A lone tryptophan, in the company of several histidines and arginines, marked the binding site on the target, a DUF7770 domain-containing protein from Gloeophyllaceae. The binder was a 66-residue miniprotein.

Target sequence: MESYPEPVLDDRTSDIRDKPLSSVTIWCTSGNLHHWISSYKLVDQIVVAPKQTIAGISMNMHQPLEHEFHTGEETNLFGSLHIHLRTAEKGLVSRRSGVLEEIKFLCTITVRDIVDLVLAERRQYYMFSPLGSGCLYWQLQLLRAYVSKGWIKGTDVDKAIGSIEKYAKENEAKVPFPPVEGQFYDPPM

Starting binder: MTEEEKKKKILEILKEVAKEMGVPEEQYDLLEEFVDFDGDHIFVKQIKDKSDRKIASKIVKEAEKR

A model of the two together, with the target as the first chain:
Amino acid sequence: MESYPEPVLDDRTSDIRDKPLSSVTIWCTSGNLHHWISSYKLVDQIVVAPKQTIAGISMNMHQPLEHEFHTGEETNLFGSLHIHLRTAEKGLVSRRSGVLEEIKFLCTITVRDIVDLVLAERRQYYMFSPLGSGCLYWQLQLLRAYVSKGWIKGTDVDKAIGSIEKYAKENEAKVPFPPVEGQFYDPPM
Amino acid sequence: MTEEEKKKKILEILKEVAKEMGVPEEQYDLLEEFVDFDGDHIFVKQIKDKSDRKIASKIVKEAEKR
Repeated sequence: MESYPEPVLDDRTSDIRDKPLSSVTIWCTSGNLHHWISSYKLVDQIVVAPKQTIAGISMNMHQPLEHEFHTGEETNLFGSLHIHLRTAEKGLVSRRSGVLEEIKFLCTITVRDIVDLVLAERRQYYMFSPLGSGCLYWQLQLLRAYVSKGWIKGTDVDKAIGSIEKYAKENEAKVPFPPVEGQFYDPPM
Repeated sequence: MTEEEKKKKILEILKEVAKEMGVPEEQYDLLEEFVDFDGDHIFVKQIKDKSDRKIASKIVKEAEKR
């Protein structure tokens, strides 16, 4: 029986589902090919234990481990969406990030709103490009969905894209631009 | 420990696991290139080559048992 990668969420994500978020930050790891991640900042941090303070969540579309799905086709390029809690102690965004573009939400947006949008629009079902990469395109398409909902300004997304383009021109081999496009797919029900 | 020190330590562990699994040393560069660290979690970036994907994924999977 075929299965497809479903989102992997930290156990305690349900504990913060109704908590408001103030912003989304798009950022990248460094390396030979930069990898793009988004982080979502809680309006109010949540202390859950000594030295364990939830600052927000991150969304990372990356390569699944082989056991996360079975489609009967070993050459597929399926991504795996991971949604993680980020603590203040370890950082909402990596200190090593190469580009940071923070975009404020225009209205009250909760963790549930973000997760429900992704699932309702089936954005977890994404294949990387056979030419390589596709994580930046996934993030930018999600930001465009937020613009369509009126949750963020389109001009803020345009500014973020401009900053990424400038960075890419300075780092051509490591940041392909325009973003390499993967493909959204629609698994059978 | 800094994020750079954590990443370096993680890579050392992955290379030791790869050695125990019999992975040729010339393939250890895959770990540095395609295994990444977001400041908290390790993950595998998209790797174009199918056999390289399998090797990297197996090494990470085995290392997680430790």

Every structure and binding effect described here was a prediction model's best guess, and none was measured.

The binder's first helix lay against target S94, R95 and R96, its two strands and their loops crossed the site, and its third helix reached target Q63 and L65. Each mutant carried edits to the working design, meaning the best binder so far, and was compared with it.

The first mutant carried Q46D, at a binder loop glutamine that rested on target F128. Checked in silico, it looked like a severe downgrade. The model could no longer place the binder reliably, so there were no new contacts to inspect. Aspartate is shorter than glutamine and negatively charged, which plausibly suited the aromatic surface poorly.

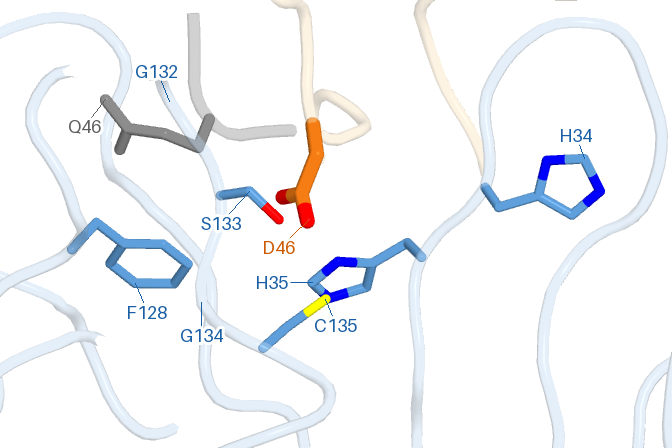
Q46D near target H35, F128 and G132, with the old side chain gray, the new one orange and target residues blue. Dashes in these pictures mark polar contacts in a single prediction; some don't hold up in repeat predictions, and the text doesn't count them.

V44G removed a side chain from the binder's second strand, where valine touched target Q63 and shared a backbone hydrogen bond with it. Per the model, the edit probably lowered affinity greatly. No dependable binding pose emerged. Glycine can make the same backbone bond, so the likelier costs were lost packing and a floppier strand.

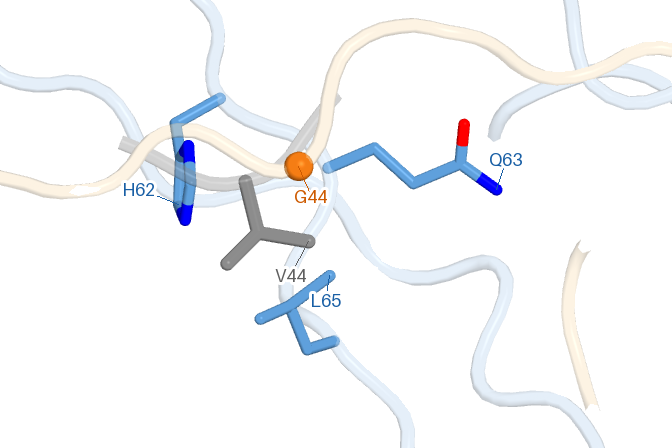
V44G beside target H62, Q63 and L65.

K7F replaced a lysine in the binder's first helix whose positive charge sat near that of target R96. The sequence containing it was predicted to bind more tightly, and it became the working design. The new ring lay against R96, binder F37 gained a backbone hydrogen bond to that arginine, and binder K50 met target N76. The edit probably exchanged repulsion for the favorable contact that aromatic rings make with arginine.

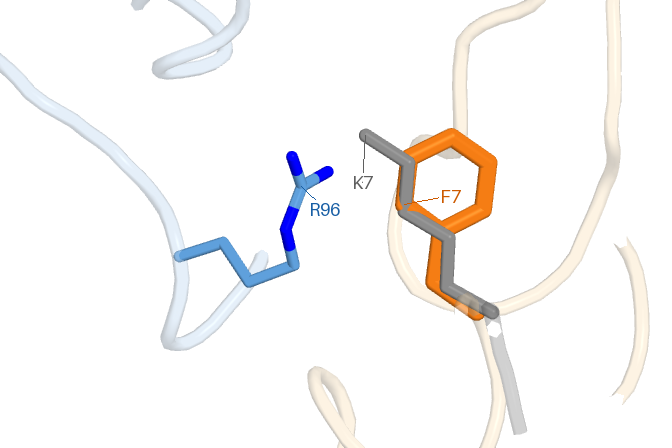
K7F beside target R96.

E64Q neutralized a glutamate in the binder's third helix that only grazed target L65. As a variant of the working design, it was modelled as about equally effective and was not kept. Glutamine also just grazed L65, although binder K61 now leaned on that leucine. Such a peripheral charge apparently mattered little.

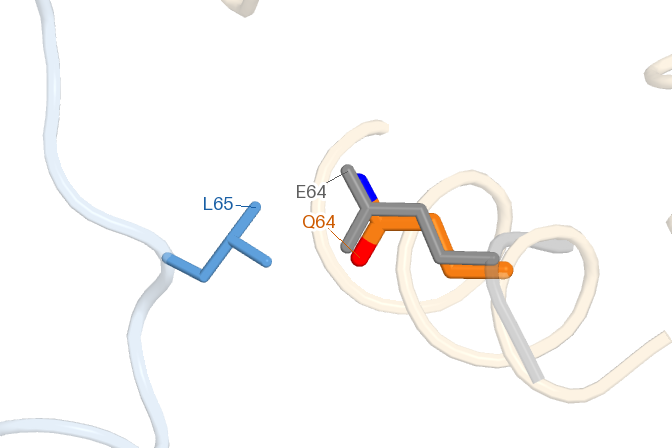
E64Q beside target L65.

G39Q added a side chain to a binder loop where glycine brushed target K90 and S94. The computed call was much weaker binding. Glutamine reached target R86, and binder D38 settled against target W27 and I37, but binder E3 lost its hydrogen bonds to target S94 and the R95 backbone. The extra bulk may have levered the first helix away.

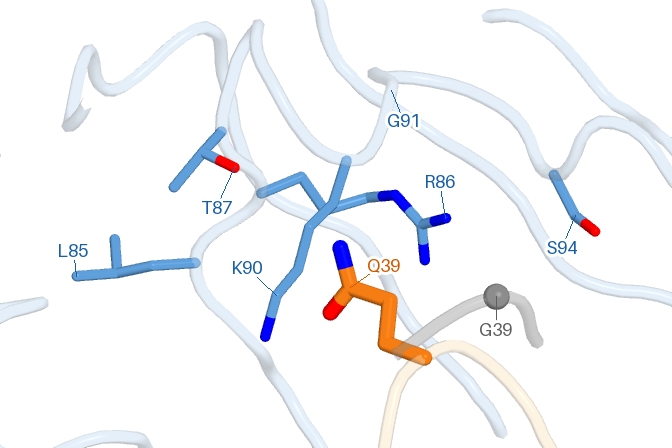
G39Q among target R86, K90 and S94.

E33D shortened an acidic side chain in the binder's second helix that scarcely reached target N32. With this edit, engagement was expected to be preserved, and the working design stayed as it was. Aspartate formed a hydrogen bond to N32, while binder K50 left target N76. The new bond perhaps offered little over bonding to water.

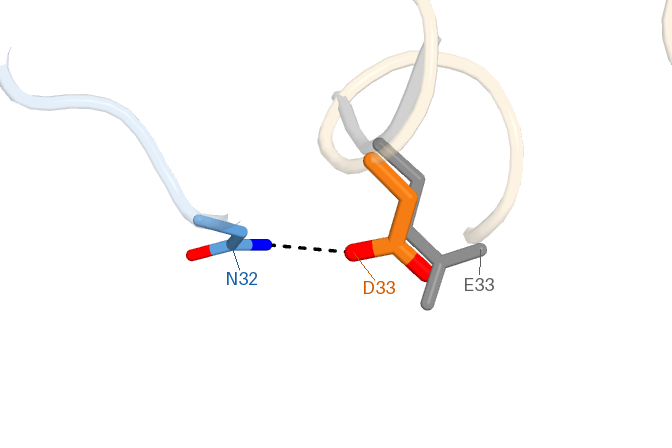
E33D beside target N32.

F37I altered the binder's first strand, where phenylalanine used its backbone to hydrogen-bond to target R96. In silico, the mutant looked like a large step down. Isoleucine only skimmed R96, binder D38 lost its backbone bond to target R86, and the side chain of binder V44 came off target Q63. The ring may have been holding the strands in their binding geometry.

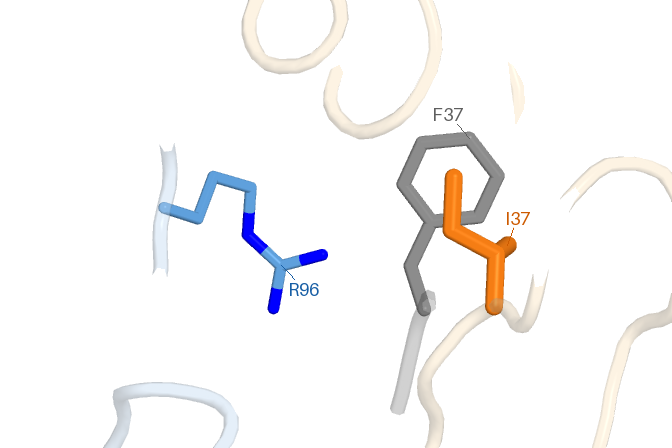
F37I beside target R96.

F37L put leucine in place of the same binder phenylalanine, with its backbone bond to target R96. The model suggested lower affinity, though the drop was smaller than with isoleucine. Leucine made no lasting target contact, and the same contacts of binder D38 and V44 disappeared. Since both aliphatic replacements fell short, aromatic shape probably mattered beyond hydrophobicity alone.

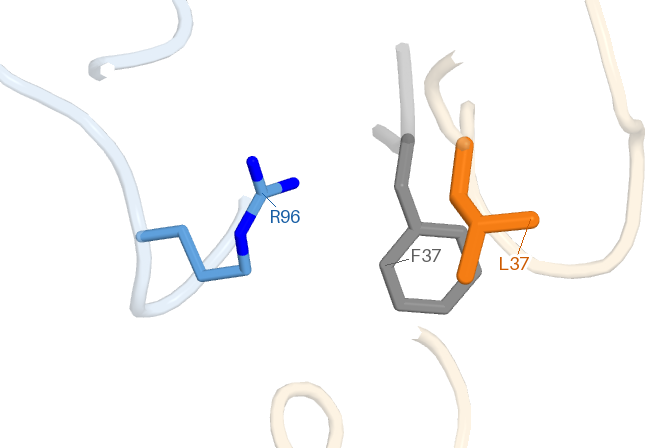
F37L beside target R96.

K48P changed a binder loop lysine at the fringe of target P130, L131 and G132. This sequence bound more tightly in the prediction and was carried forward. Proline touched those residues just as lightly, but neighboring binder I47 gained a backbone hydrogen bond to target Q63. Proline restricts backbone rotation, so it may have set the loop in a shape suited to that bond.

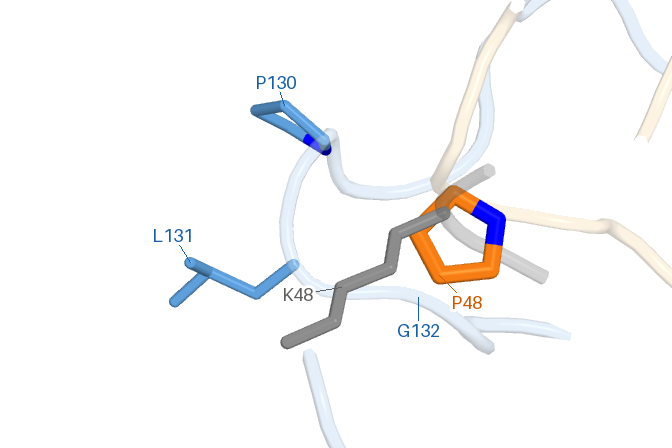
K48P beside target P130, L131 and G132.

H41P, F43G and Q46N came together. Binder H41 had rested on target H84, binder F43 on target H35, I37 and H62, and binder Q46 on target F128. Relative to the working design, the mutant was predicted to be a far weaker binder, and its position on the target became uncertain. Losing the central ring and constraining a loop were both plausible causes, but no single edit could be blamed.

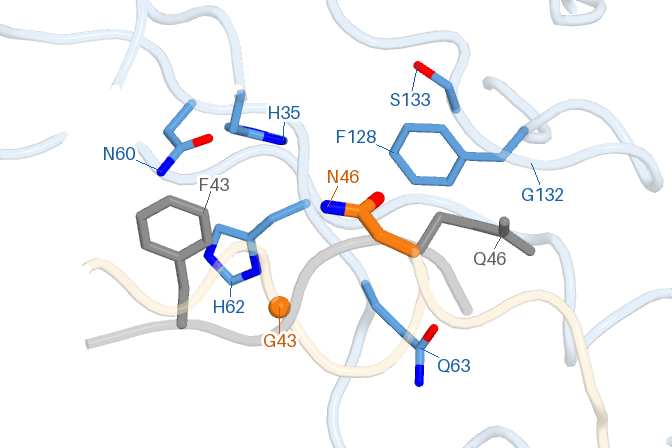
Q46N and F43G, laid onto the earlier design's pose, near target H35, H62 and F128.

F7K restored lysine where the binder's phenylalanine lay against target R96. Binding was computed to be greatly weakened. Lysine made only glancing contact with target S30 and did not replace the packing on R96. Taken with K7F, this reversal suggested that the aromatic contact was valuable in itself, beyond any relief of repulsion.

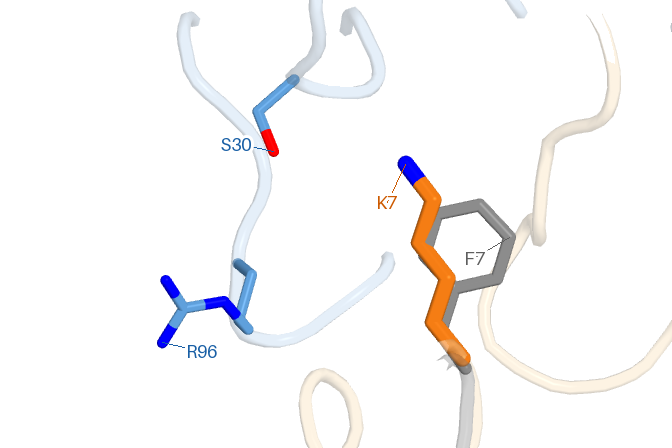
F7K near target S30 and R96.

E12K, A56V and E64K were combined in the binder's helices. Neither E12 nor A56 had a persistent target contact, and E64 only brushed target L65. With these edits, engagement was predicted to be enhanced, and all three entered the working design. None of the new side chains held onto the target, although binder K61 gained contact with L65 and binder R53 left target N76. The contacts did not clearly explain the gain or single out an edit.

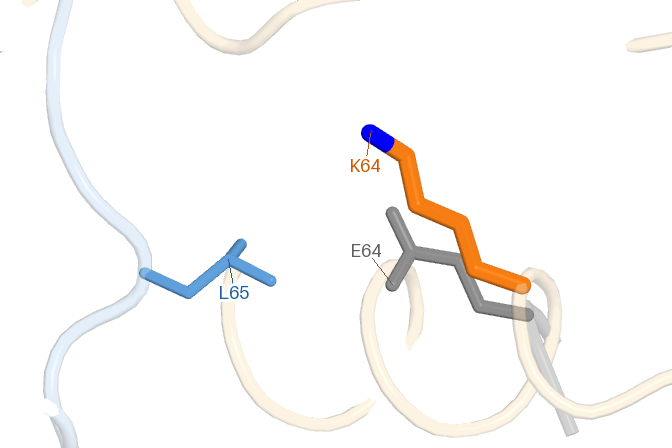
E64K near target L65.

H41F exchanged the binder loop histidine that lay on target H84 for a larger, nonpolar ring. The in silico check pointed to a major downgrade. Phenylalanine sat against target H62 and H82 instead, while binder E3 lost contacts with target R95 and R96, and binder F7 parted from R96. Accommodating the ring may have shifted the binder at the first helix's expense.

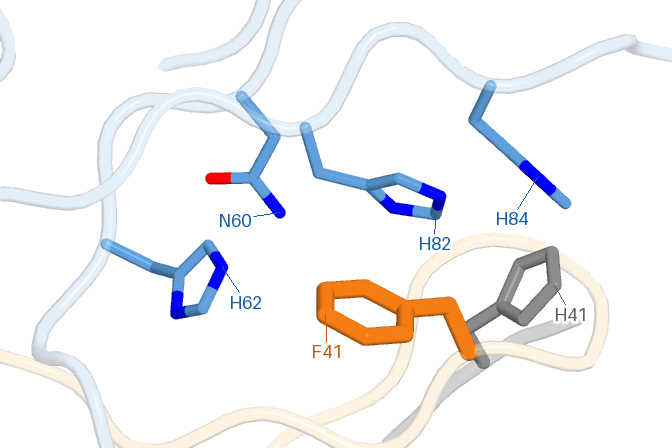
H41F among target H62, H82 and H84.

I47Y replaced a binder loop isoleucine that both touched target Q63 and hydrogen-bonded to it through the backbone. According to the model, affinity probably fell. Tyrosine kept neither interaction and merely grazed target G132, suggesting that the longer ring could not sit where isoleucine had.

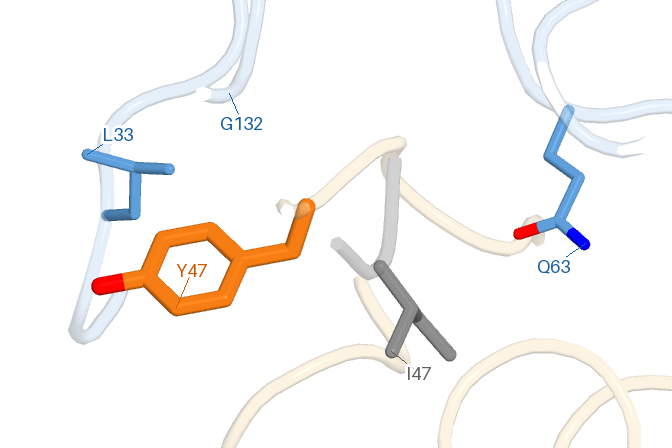
I47Y near target L33, Q63 and G132.

D38E, Q46N and P48K all fell in binder loops. D38 had held target R86 by a salt bridge and a backbone hydrogen bond, Q46 had touched target F128 and G132, and P48 had also met G132. The resulting sequence was predicted to bind much more loosely. Glutamate kept the salt bridge and bonded to target S58 and N60, but lost the backbone bond. Asparagine bonded to the G132 backbone, lysine met target L131, and binder F7 left target R96. The added hydrogen bonds apparently failed to offset the losses, though each edit's share was unresolved.

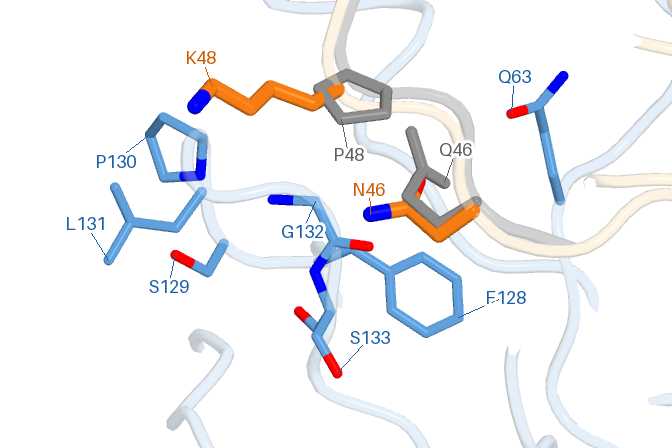
Q46N and P48K near target F128, L131 and G132.

D36N removed the charge from an aspartate in the binder's first strand that touched and hydrogen-bonded to target T29. This variant was modelled as a much weaker binder. Asparagine retained both interactions with T29, yet binder F7 lost its hold on target R96. The negative charge may have helped position that nearby arginine, though the local contacts did not establish this.

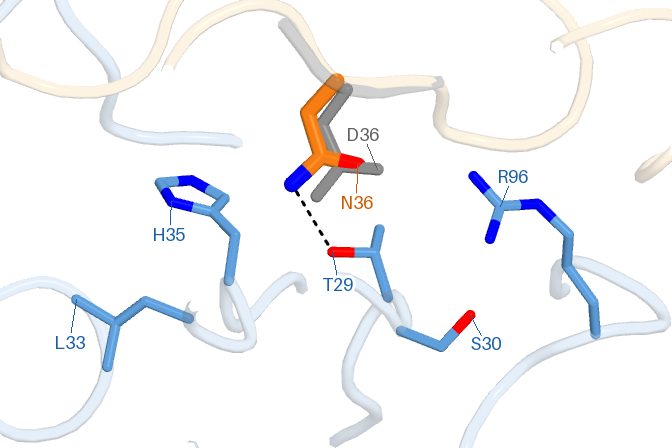
D36N near target T29, H35 and R96.

G39Q was tried again on the updated working design, whose glycine still lay at the edge of target K90 and S94. The predicted verdict was weakened binding. Glutamine again met target R86, and binder E3 again lost contacts with target S94 and R95. A similar response in two backgrounds suggested that this loop had little room for a long side chain.

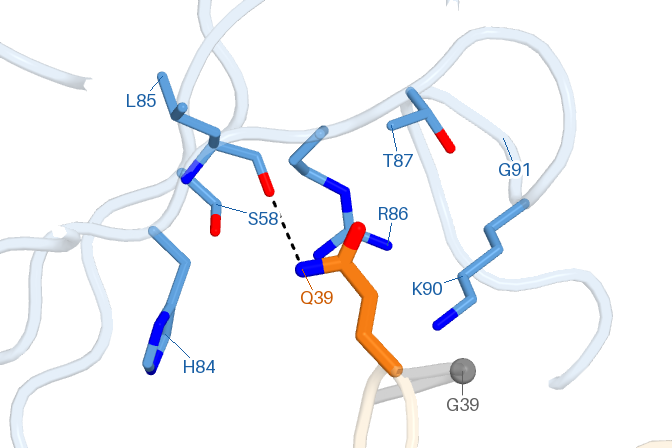
G39Q among target H84, R86 and K90.

F43I, Q46P and S57L changed the binder residues that rested, respectively, on target H35, I37 and H62, on target F128 and G132, and on target L65. With all three, engagement was expected to be badly impaired. Proline and leucine kept their predecessors' partners, whereas isoleucine reached only H35. Reduced packing at binder position 43 was a plausible cause, but it was not isolated from the other edits.

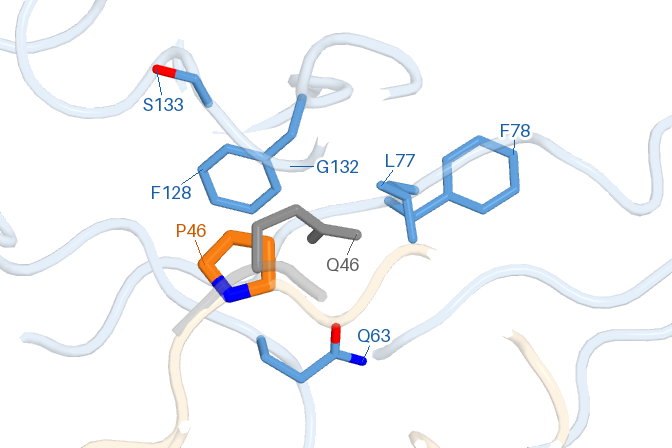
Q46P near target Q63, F128 and G132.

The best design overall carried K7F, E12K, K48P, A56V and E64K. It was predicted to bind far better than the starting binder, with a confidently modelled interface.

Final binder: MTEEEKFKKILKILKEVAKEMGVPEEQYDLLEEFVDFDGDHIFVKQIPDKSDRKIVSKIVKEAKKR

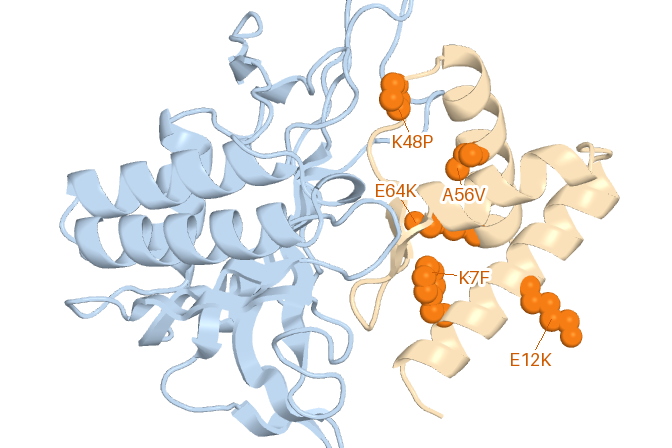
The final complex, with the target pale blue, the binder pale orange and side chains that differ from the start as orange spheres.

Along the target's basic side, the predictions favored an aromatic ring at binder position 7 against target R96, together with acids: binder E3 at target R95, binder D38 at target R86 and binder D40 at target K90. They also preferred a charged aspartate at binder position 36, beside target T29. In the center, binder H41 met target H84, binder F43 covered target H35, I37 and H62, and binder Q46 lay on target F128, although F43 was only ever edited in combination. Branched binder V44 and I47 held target Q63 through packing and backbone bonds, while the third helix covered target L65. Binder F37, G39 and P48 seemed to contribute mainly by shaping the backbone.

The predictions argued against lysine at binder position 7, aliphatic replacements at 37, a long side chain at 39, larger rings at 41 and 47, glycine at 44 and aspartate at 46. Above all, they favored keeping the first helix seated on target R95 and R96 and preserving the binder's backbone bonds to target R86 and Q63, since new contacts elsewhere repeatedly failed to make up for losing them.